# Antibody mutations at a mixed nonpolar and basic site on sigma-70 region 2

This site on sigma-70 region 2 from Eubacteriales places aromatic and aliphatic side chains beside arginines and lysines. An antibody must cover the nonpolar surface while compensating any charges it shields from water.

Target sequence: MEDILSVPQTYTEYELEEITPIINKWLLTLSKKEQALFILRYWQGESVKSIAKQWNTSSNKLSGKLFRLRNNLKQALEKEGIFL

Starting Fv: VH: EVKLHQSGAELVNPGASVKISCKAPGYSFLLYELEWVKQRPGHGLEWIGEIILLFNPINYNEKFKDKATFTADTSSNTAYMQLSSLTSDDSAVYYCAKDEFAYWGQGTTVTVSS VL: DIELTQSPSSMYASLGERVTITCKASQDVDNLLNWFQQKPGKSPKTLIYHASNLLDGVPSRFSGSGSGQDYSLIISSLEFEDMGIYYCLQTYDFPVTFGGGTKLELK

Folding the sequences together gives this model.
């Protein structure tokens, strides 16, 4: 299984070791656009407006997708015993 | 039902630094933007910036980029904001908020003595 | 920066009255507009996110509407506990900005 995200140097290995495999597995269940959206927002920190302009779509539509992605990830983490 | 708990009030001298903490139970910080907000009477609310704790990208309001520094301790699920070179203009209530401002901390009052 | 202008800045209303508070943005914010309440000495409590979605645990007498630049918070039947200051904020673009507030007082 290919890893999409690498572990940041400033993150504790214990928590990253627990969470990163779950997030990588979860990302592979998403479409390519959903993967890119999550990475741009949560890994690179780009604003929703910036992503919307780049993708020629509305900020509200992307915010709605991000909301659903966060809830879906929360459920995936909870199935692995990690509660948010 | 999610509660953000902030550190207590601070009375500090001009020119000093202060570090405010914001904590939530479990891993709730890891998936969400954590926002920092300043509130002063007569000046309304001002966004200081955000940190996304999962991978630590930070967006500062340009107004605060030389005043505030965001850090996090993922082992304790705690985010921090340090305010440097304090002046009387920094006396305010500071809030953390998460999930697009859906949930707010109780606030931390910082008073810079004159 | 996107300016948010609330109207009115303060108002008096009677129990049971329908109250409408408006927030006008300096540009289209694509419904990325939240409403929150703050009582004296208390932390903010968010009521509405993304223009019209009621947060869990918020009474159904609160609703939000609007699009583009023009947004409203509506309290269908005012209750004593609704006194306080109401704010809008936009998350459409950085920096995040806030309205100046609307103080709601009992008549």
């Amino acid at each position: 299984m290919e890893d999409i995200l690498s572990v940041p140097q400033t993150y504790t290995e214990y928590e990253l070791e627990e969470i990163t495999p779950i997030i990588n597995k979860w990302l592979l269940t998403l479409s390519k656009k959903e993967q890119a959206l999550f990475i741009l927002r949560y890994w690179q920190g780009e604003s929703v407006k910036s992503i919307a302009k780049q993708w020629n779509t509305s900020s509200n539509k992307l915010s709605g997708k991000l909301f659903r992605l966060r809830n879906n990830l929360k459920q995936a983490l909870e199935k692995e015993g990690i509660f948010l | 039902e999610v509660k953000l708990h902030q550190s207590g009030a601070e009375l500090v001298n001009p020119g000093a630094s202060v570090k405010i903490s914001c904590k939530a139970p479990g891993y709730s910080f890891l998936l969400y933007e954590l926002e920092w907000v300043k509130q002063r009477p007569g000046h309304g609310l001002e966004w200081i910036g955000e940190i996304i704790l999962l991978f630590n990208p930070i967006n500062y309001n340009e107004k605060f980029k030389d005043k505030a520094t965001f850090t996090a301790d993922t082992s304790s699920n705690t985010a921090y904001m340090q305010l440097s070179s304090l002046t009387s203009d920094d006396s305010a209530v500071y809030y953390c908020a998460k999930d697009e401002f859906a949930y707010w901390g109780q606030g931390t009052t910082v008073t810079v003595s004159s | 920066d996107i300016e948010l202008t609330q109207s009115p800045s303060s108002m008096y209303a009677s129990l049971g009255e329908r109250v409408t508070i408006t927030c006008k943005a300096s540009q289209d914010v694509d419904n990325l507009l939240n409403w929150f309440q703050q009582k004296p000495g208390k932390s903010p409590k968010t009521l509405i996110y993304h223009a019209s979605n009621l947060l869990d645990g918020v009474p159904s007498r609160f609703s939000g509407s609007g699009s583009g630049q023009d947004y409203s918070l509506i309290i269908s039947s005012l209750e004593f506990e609704d006194m306080g200051i109401y704010y809008c904020l936009q998350t459409y673009d950085f920096p995040v900005t806030f309205g100046g507030g609307t103080k709601l007082e009992l008549k």

All structures and outcomes here reflect a computational view of the interface rather than laboratory measurement. Binder residues are marked HC (heavy chain) or LC (light chain) and numbered sequentially along each chain; unmarked residues belong to the target. Each mutant is compared with its parent, the best design so far.

## HC S28G and HC P57V

With HC S28G and HC P57V, the binder is predicted to fall far short of the parent. There, HC Ser28 touches Leu84, and HC Pro57 lies against Trp43, Gln44 and Gly45. The mutant cannot be placed reliably. Adding glycine and removing proline may loosen both loops.

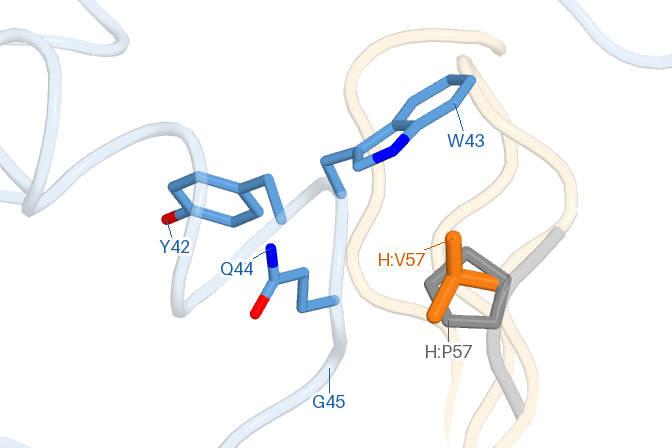
HC P57V beside target Tyr42, Trp43, Gln44 and Gly45, with the old side chain gray, the new one orange and the target blue. These views use one predicted model apiece and draw its polar contacts as dashes; some don't hold up in repeat predictions, and the text doesn't count them.

## HC P57A and LC Y92F

Carrying HC P57A and LC Y92F, the modelled complex appears much less stable than the parent. The proline ring is again removed, along with the hydroxyl of LC Tyr92, which rests against Lys49 and Ser59. No dependable pose emerges, and either loss could matter.

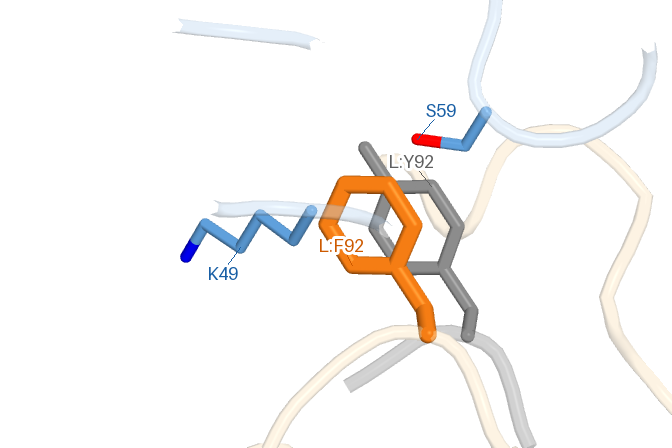
LC Y92F with target Lys49 and Ser59.

## HC L31E and HC F55D

Relative to the parent, HC L31E and HC F55D are predicted to strongly disfavor complex formation. HC Leu31 normally meets Leu73, Lys74, Leu77 and Leu84, while HC Phe55 meets Trp43. The new contacts are uncertain, but burying carboxylates against these largely nonpolar surfaces is probably costly.

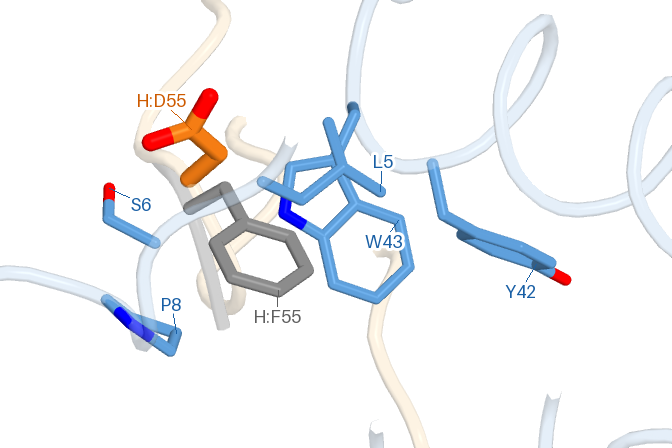
HC F55D near target Pro8, Tyr42 and Trp43.

## HC P57I and LC D30N

The mutant with HC P57I and LC D30N is expected to perform far below the parent, and its placement is unresolved. Isoleucine is nonpolar but lacks proline's backbone constraint. Neutralizing LC Asp30 may also weaken its hydrogen bonds to the backbone of Ser59 and Asn60.

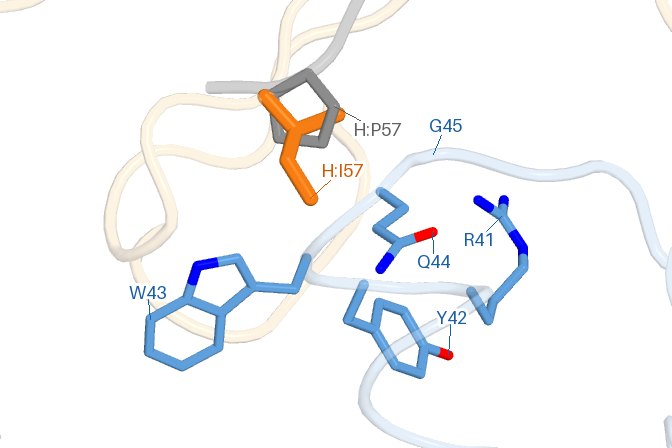
HC P57I beside target Trp43, Gln44 and Gly45.

## HC P57A and HC E100D

With HC P57A and HC E100D, the computed complex looks less stable than the parent and has no well-defined geometry. HC Glu100 only grazes Ser63, so suspicion falls on the proline. Every mutant replacing it loses ground, although none changes it alone.

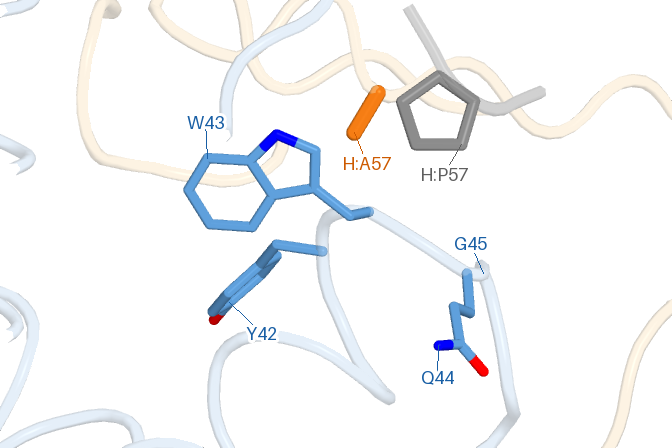
HC P57A with target Tyr42 through Gly45.

## HC N59Q and LC D93L

Compared with the parent, HC N59Q and LC D93L seem to hinder modelled complex formation severely. HC Asn59 hydrogen-bonds to the Gly45 backbone, and LC Asp93 forms a salt bridge with Lys49. Leucine cannot keep that bridge, and glutamine may overreach, though no reliable structure confirms this.

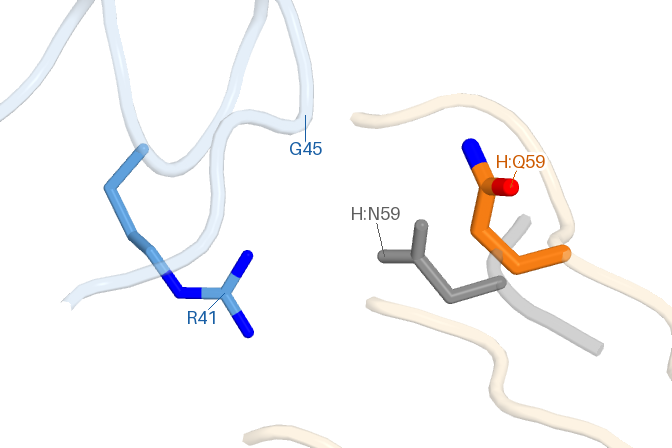
HC N59Q near target Arg41 and Gly45.

## HC I52S and HC E100L

Assessed with HC I52S and HC E100L, the binder greatly underperforms the parent in prediction. Its orientation is uncertain, but serine is probably too small to replace the packing of HC Ile52 against Arg41 and Tyr42. Losing the peripheral charge of HC Glu100 may contribute.

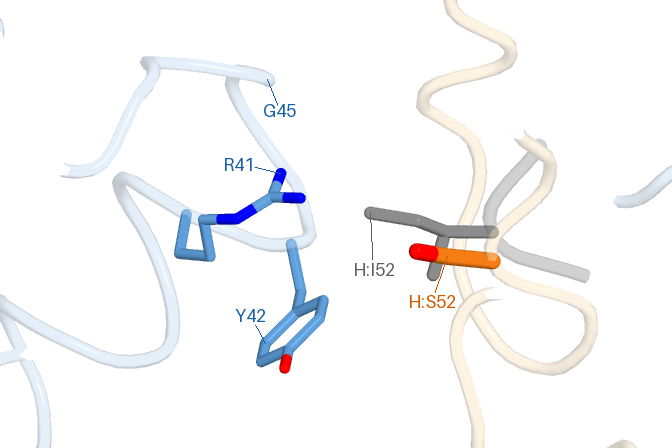
HC I52S with target Arg41, Tyr42 and Gly45.

## HC Y32Q and HC L53H

Bearing HC Y32Q and HC L53H, the predicted complex appears less stable than the parent. HC Tyr32 and HC Leu53 scarcely reach Arg70 and Tyr11, respectively, and the mutant has no trustworthy pose. These contacts do not explain the decline.

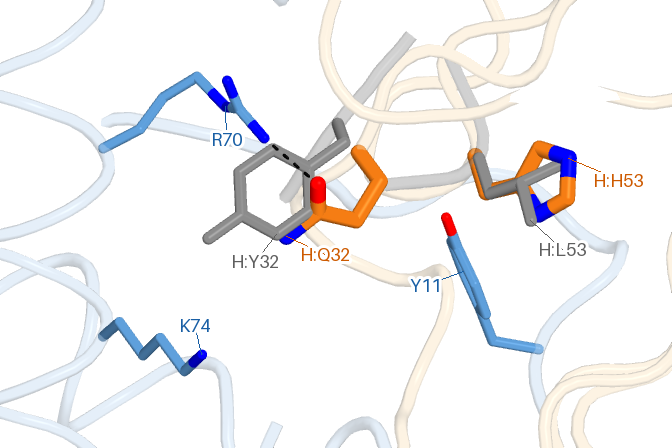
HC L53H and HC Y32Q near target Tyr11, Arg70 and Lys74.

## HC E33F and LC F94W

Against the parent, HC E33F and LC F94W are computed to disfavor association. The first removes a salt bridge to Arg41, and the second enlarges a ring resting on Ser47. Lost charge pairing and crowding are both plausible, but the new arrangement is undetermined.

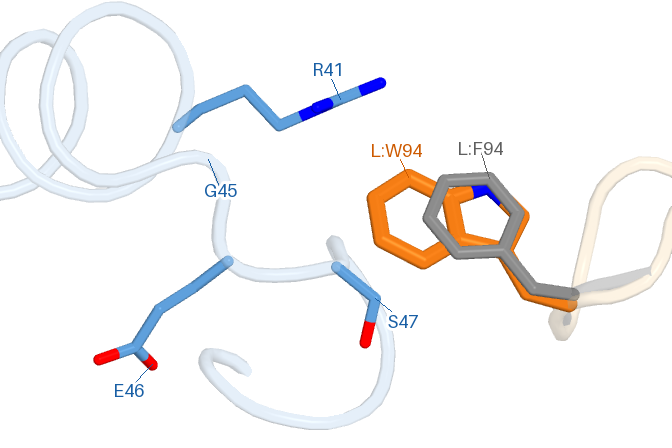
LC F94W near target Arg41, Glu46 and Ser47.

## HC S28F and HC I58K

With HC S28F and HC I58K, the binder is predicted to outperform the parent by a wide margin. Where HC Ser28 touches only Leu84, HC Phe28 lies against Lys74, Leu77, Glu78, Ile82 and Phe83, and its backbone hydrogen-bonds to that of Leu84. HC Tyr27 gains Phe83 and HC Asn56 gains Thr10, while HC Leu31 loses Leu84 and HC Leu54 loses Ile23.

HC position 58 makes no persistent contact before or after, so burial of the new ring is the likelier cause, though it is not tested alone. Both mutations are carried forward.

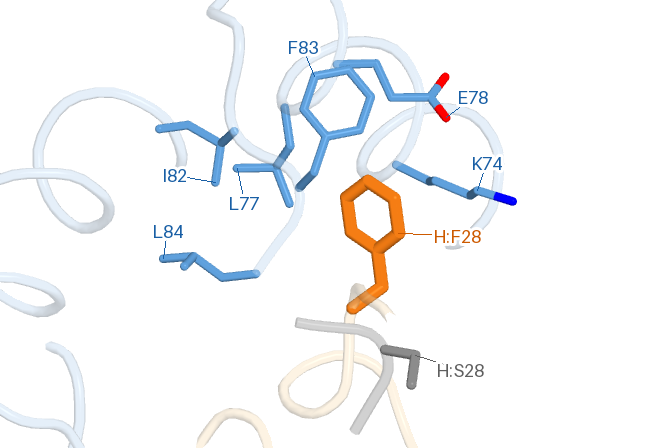
HC S28F among target Lys74, Leu77, Glu78, Ile82, Phe83 and Leu84.

## HC L54I and LC Y92D

Carrying HC L54I and LC Y92D, the modelled complex appears less stable than the new parent. HC residue 54 shifts from Phe38 to Ile23. LC Asp92 keeps the contact with Lys49, adds a salt bridge to it and hydrogen-bonds to Ser59. Meanwhile, HC Phe28 trades its Phe83 contact and backbone bond to Leu84 for packing against Leu84, and HC Glu33 loses a hydrogen bond to Tyr42. These heavy-chain disturbances may outweigh the new ion pair.

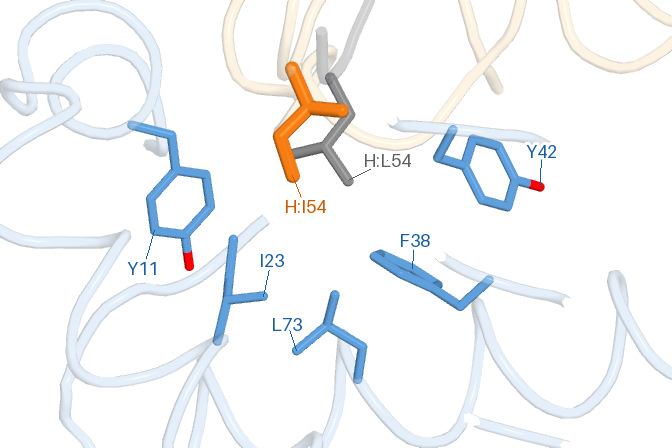
HC L54I among target Ile23, Phe38 and Tyr42.

## HC Y27L and HC N59L

Relative to the parent, HC Y27L and HC N59L are expected to disfavor binding sharply. They remove an aromatic ring from beside Phe83 and the amide that bonds to the Gly45 backbone. As with the mutant containing HC N59Q, no credible pose results, consistent with a preference for asparagine there.

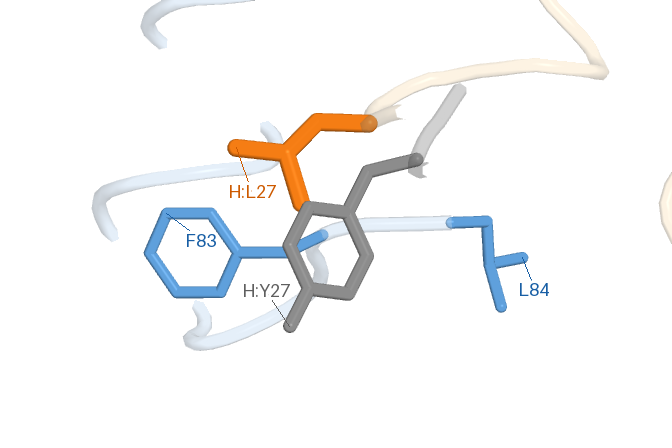
HC Y27L beside target Phe83 and Leu84.

## HC L30I and LC Y92D

The mutant with HC L30I and LC Y92D is predicted to outperform the parent. HC Ile30 retains leucine's contact with Tyr11 and adds packing and a backbone hydrogen bond with Leu84. LC Asp92 again pairs with Lys49 and bonds to Ser59, while LC Asp93 gives up its own salt bridge. HC Phe28 gains a backbone bond to Phe83, HC Phe55 reaches Ile23, and HC Ala72 meets Thr10.

Because LC Y92D also occurs in a losing mutant, the accompanying mutation probably decides the difference. Both mutations are retained.

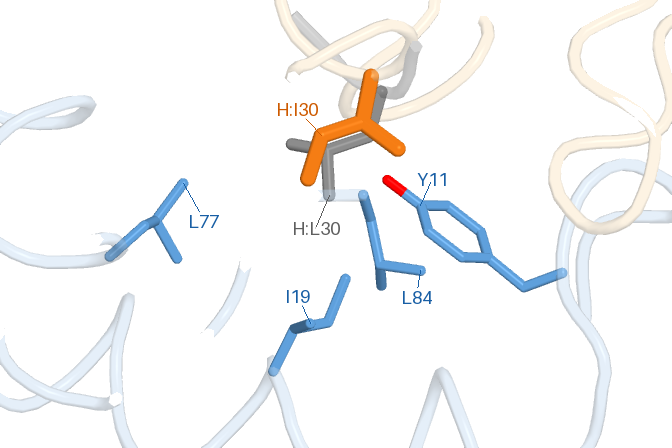
HC L30I with target Tyr11, Ile19, Leu77 and Leu84.

## HC L53I and LC F94I

With HC L53I and LC F94I, the computed complex appears more stable than the parent. Direct contacts explain little: HC residue 53 still only brushes Thr10 and Tyr11, and LC residue 94 still rests on Ser47. Elsewhere, HC Asn56 gains contact with Val7 and a hydrogen bond to Thr10, and LC Asp92 adds a backbone bond to Ser59. HC Ala72 leaves Thr10, and LC Asp30 loses its bonds to the backbone of Ser59 and Asn60. The benefit may come from loop repositioning, and both mutations are kept.

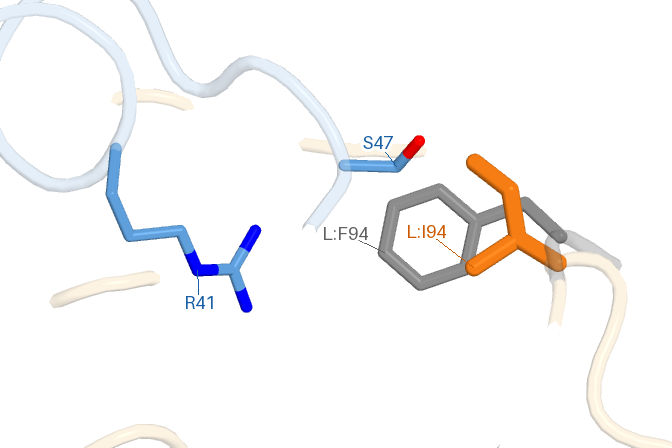
LC F94I near target Arg41 and Ser47.

## HC L54A and LC L32G

Compared with the parent, HC L54A and LC L32G are predicted to impair complex formation greatly. HC Leu54 fits against Phe38 and Tyr42, and LC Leu32 against Ser59 and Asn60. Truncation probably strips packing from both chains, and the mutant finds no convincing placement.

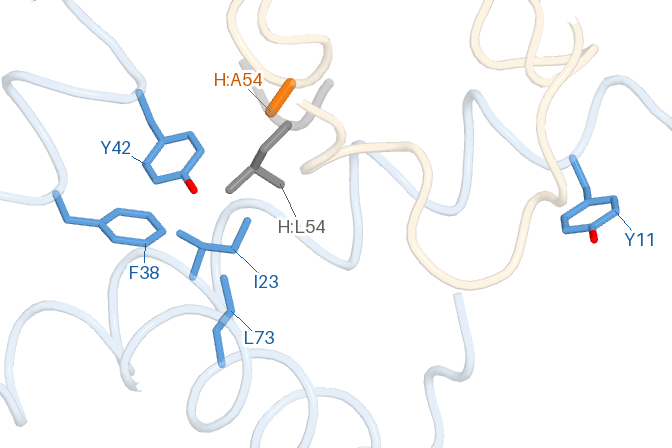
HC L54A among target Tyr11, Phe38 and Tyr42.

## HC F55N and LC D30N

Assessed with HC F55N and LC D30N, the binder is expected to trail the parent by far. HC Phe55 spans Ile4, Ile23, Tyr42 and Trp43, whereas asparagine keeps only Trp43, and neighbouring HC Asn56 loses Val7 and Thr10. LC residue 30 switches its hydrogen bond from Ser58 to Ser59 and stops packing against Asn60. Lost hydrophobic burial would fit both polar replacements of HC Phe55, although LC D30N also appears only in losing mutants.

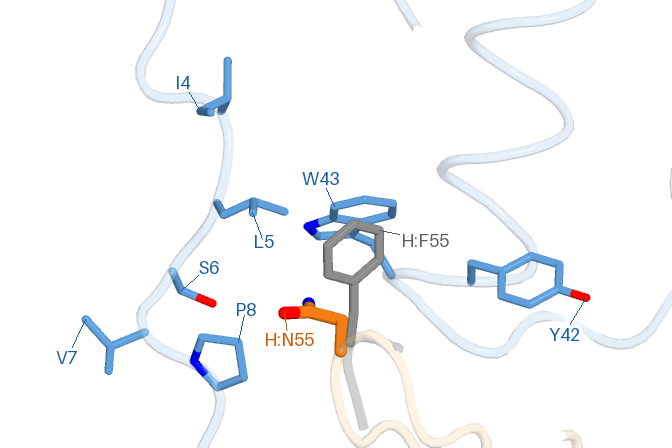
HC F55N near target Ile4, Val7, Tyr42 and Trp43.

## The resulting design and what the target favors

The best design combines HC S28F, HC L30I, HC L53I, HC I58K, LC Y92D and LC F94I, and is predicted to be far better than the starting Fv.

Final Fv: VH: EVKLHQSGAELVNPGASVKISCKAPGYFFILYELEWVKQRPGHGLEWIGEIIILFNPKNYNEKFKDKATFTADTSSNTAYMQLSSLTSDDSAVYYCAKDEFAYWGQGTTVTVSS VL: DIELTQSPSSMYASLGERVTITCKASQDVDNLLNWFQQKPGKSPKTLIYHASNLLDGVPSRFSGSGSGQDYSLIISSLEFEDMGIYYCLQTDDIPVTFGGGTKLELK

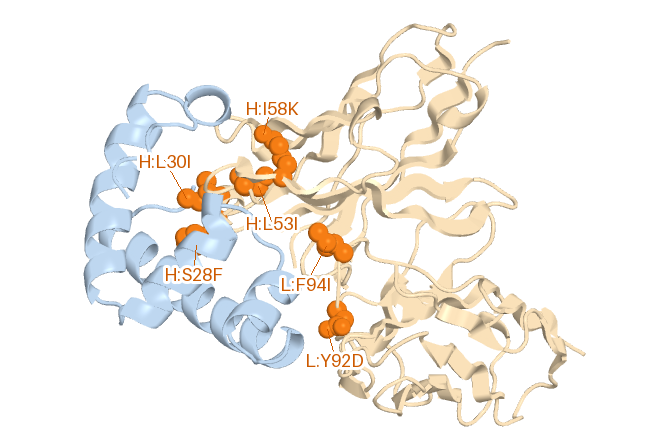
The final complex, with the target pale blue, the binder pale orange and side chains that differ from the start as orange spheres.

The predictions favor a largely hydrophobic heavy-chain interface. An aromatic ring at HC 28 and aliphatic side chains at HC 30 and HC 31 cover the region around Leu77 and Leu84, supported by HC Tyr27 and backbone pairing with Phe83 and Leu84. HC Ile52, HC Leu54, HC Phe55 and HC Pro57 cover the aromatic patch of Phe38, Tyr42 and Trp43.

Around this core, the favored design sets acids at HC 33 and HC 50 against Arg41, with HC Glu33 also reaching Arg70, and an acid at LC 92 against Lys49. It keeps the short hydrogen-bonding side chains of HC Asn59 and LC Asp30. The predictions argue against shrinking core side chains or making them polar, replacing HC Pro57, or removing acids that face basic residues. Because all mutations come in pairs, each single-position preference remains an inference.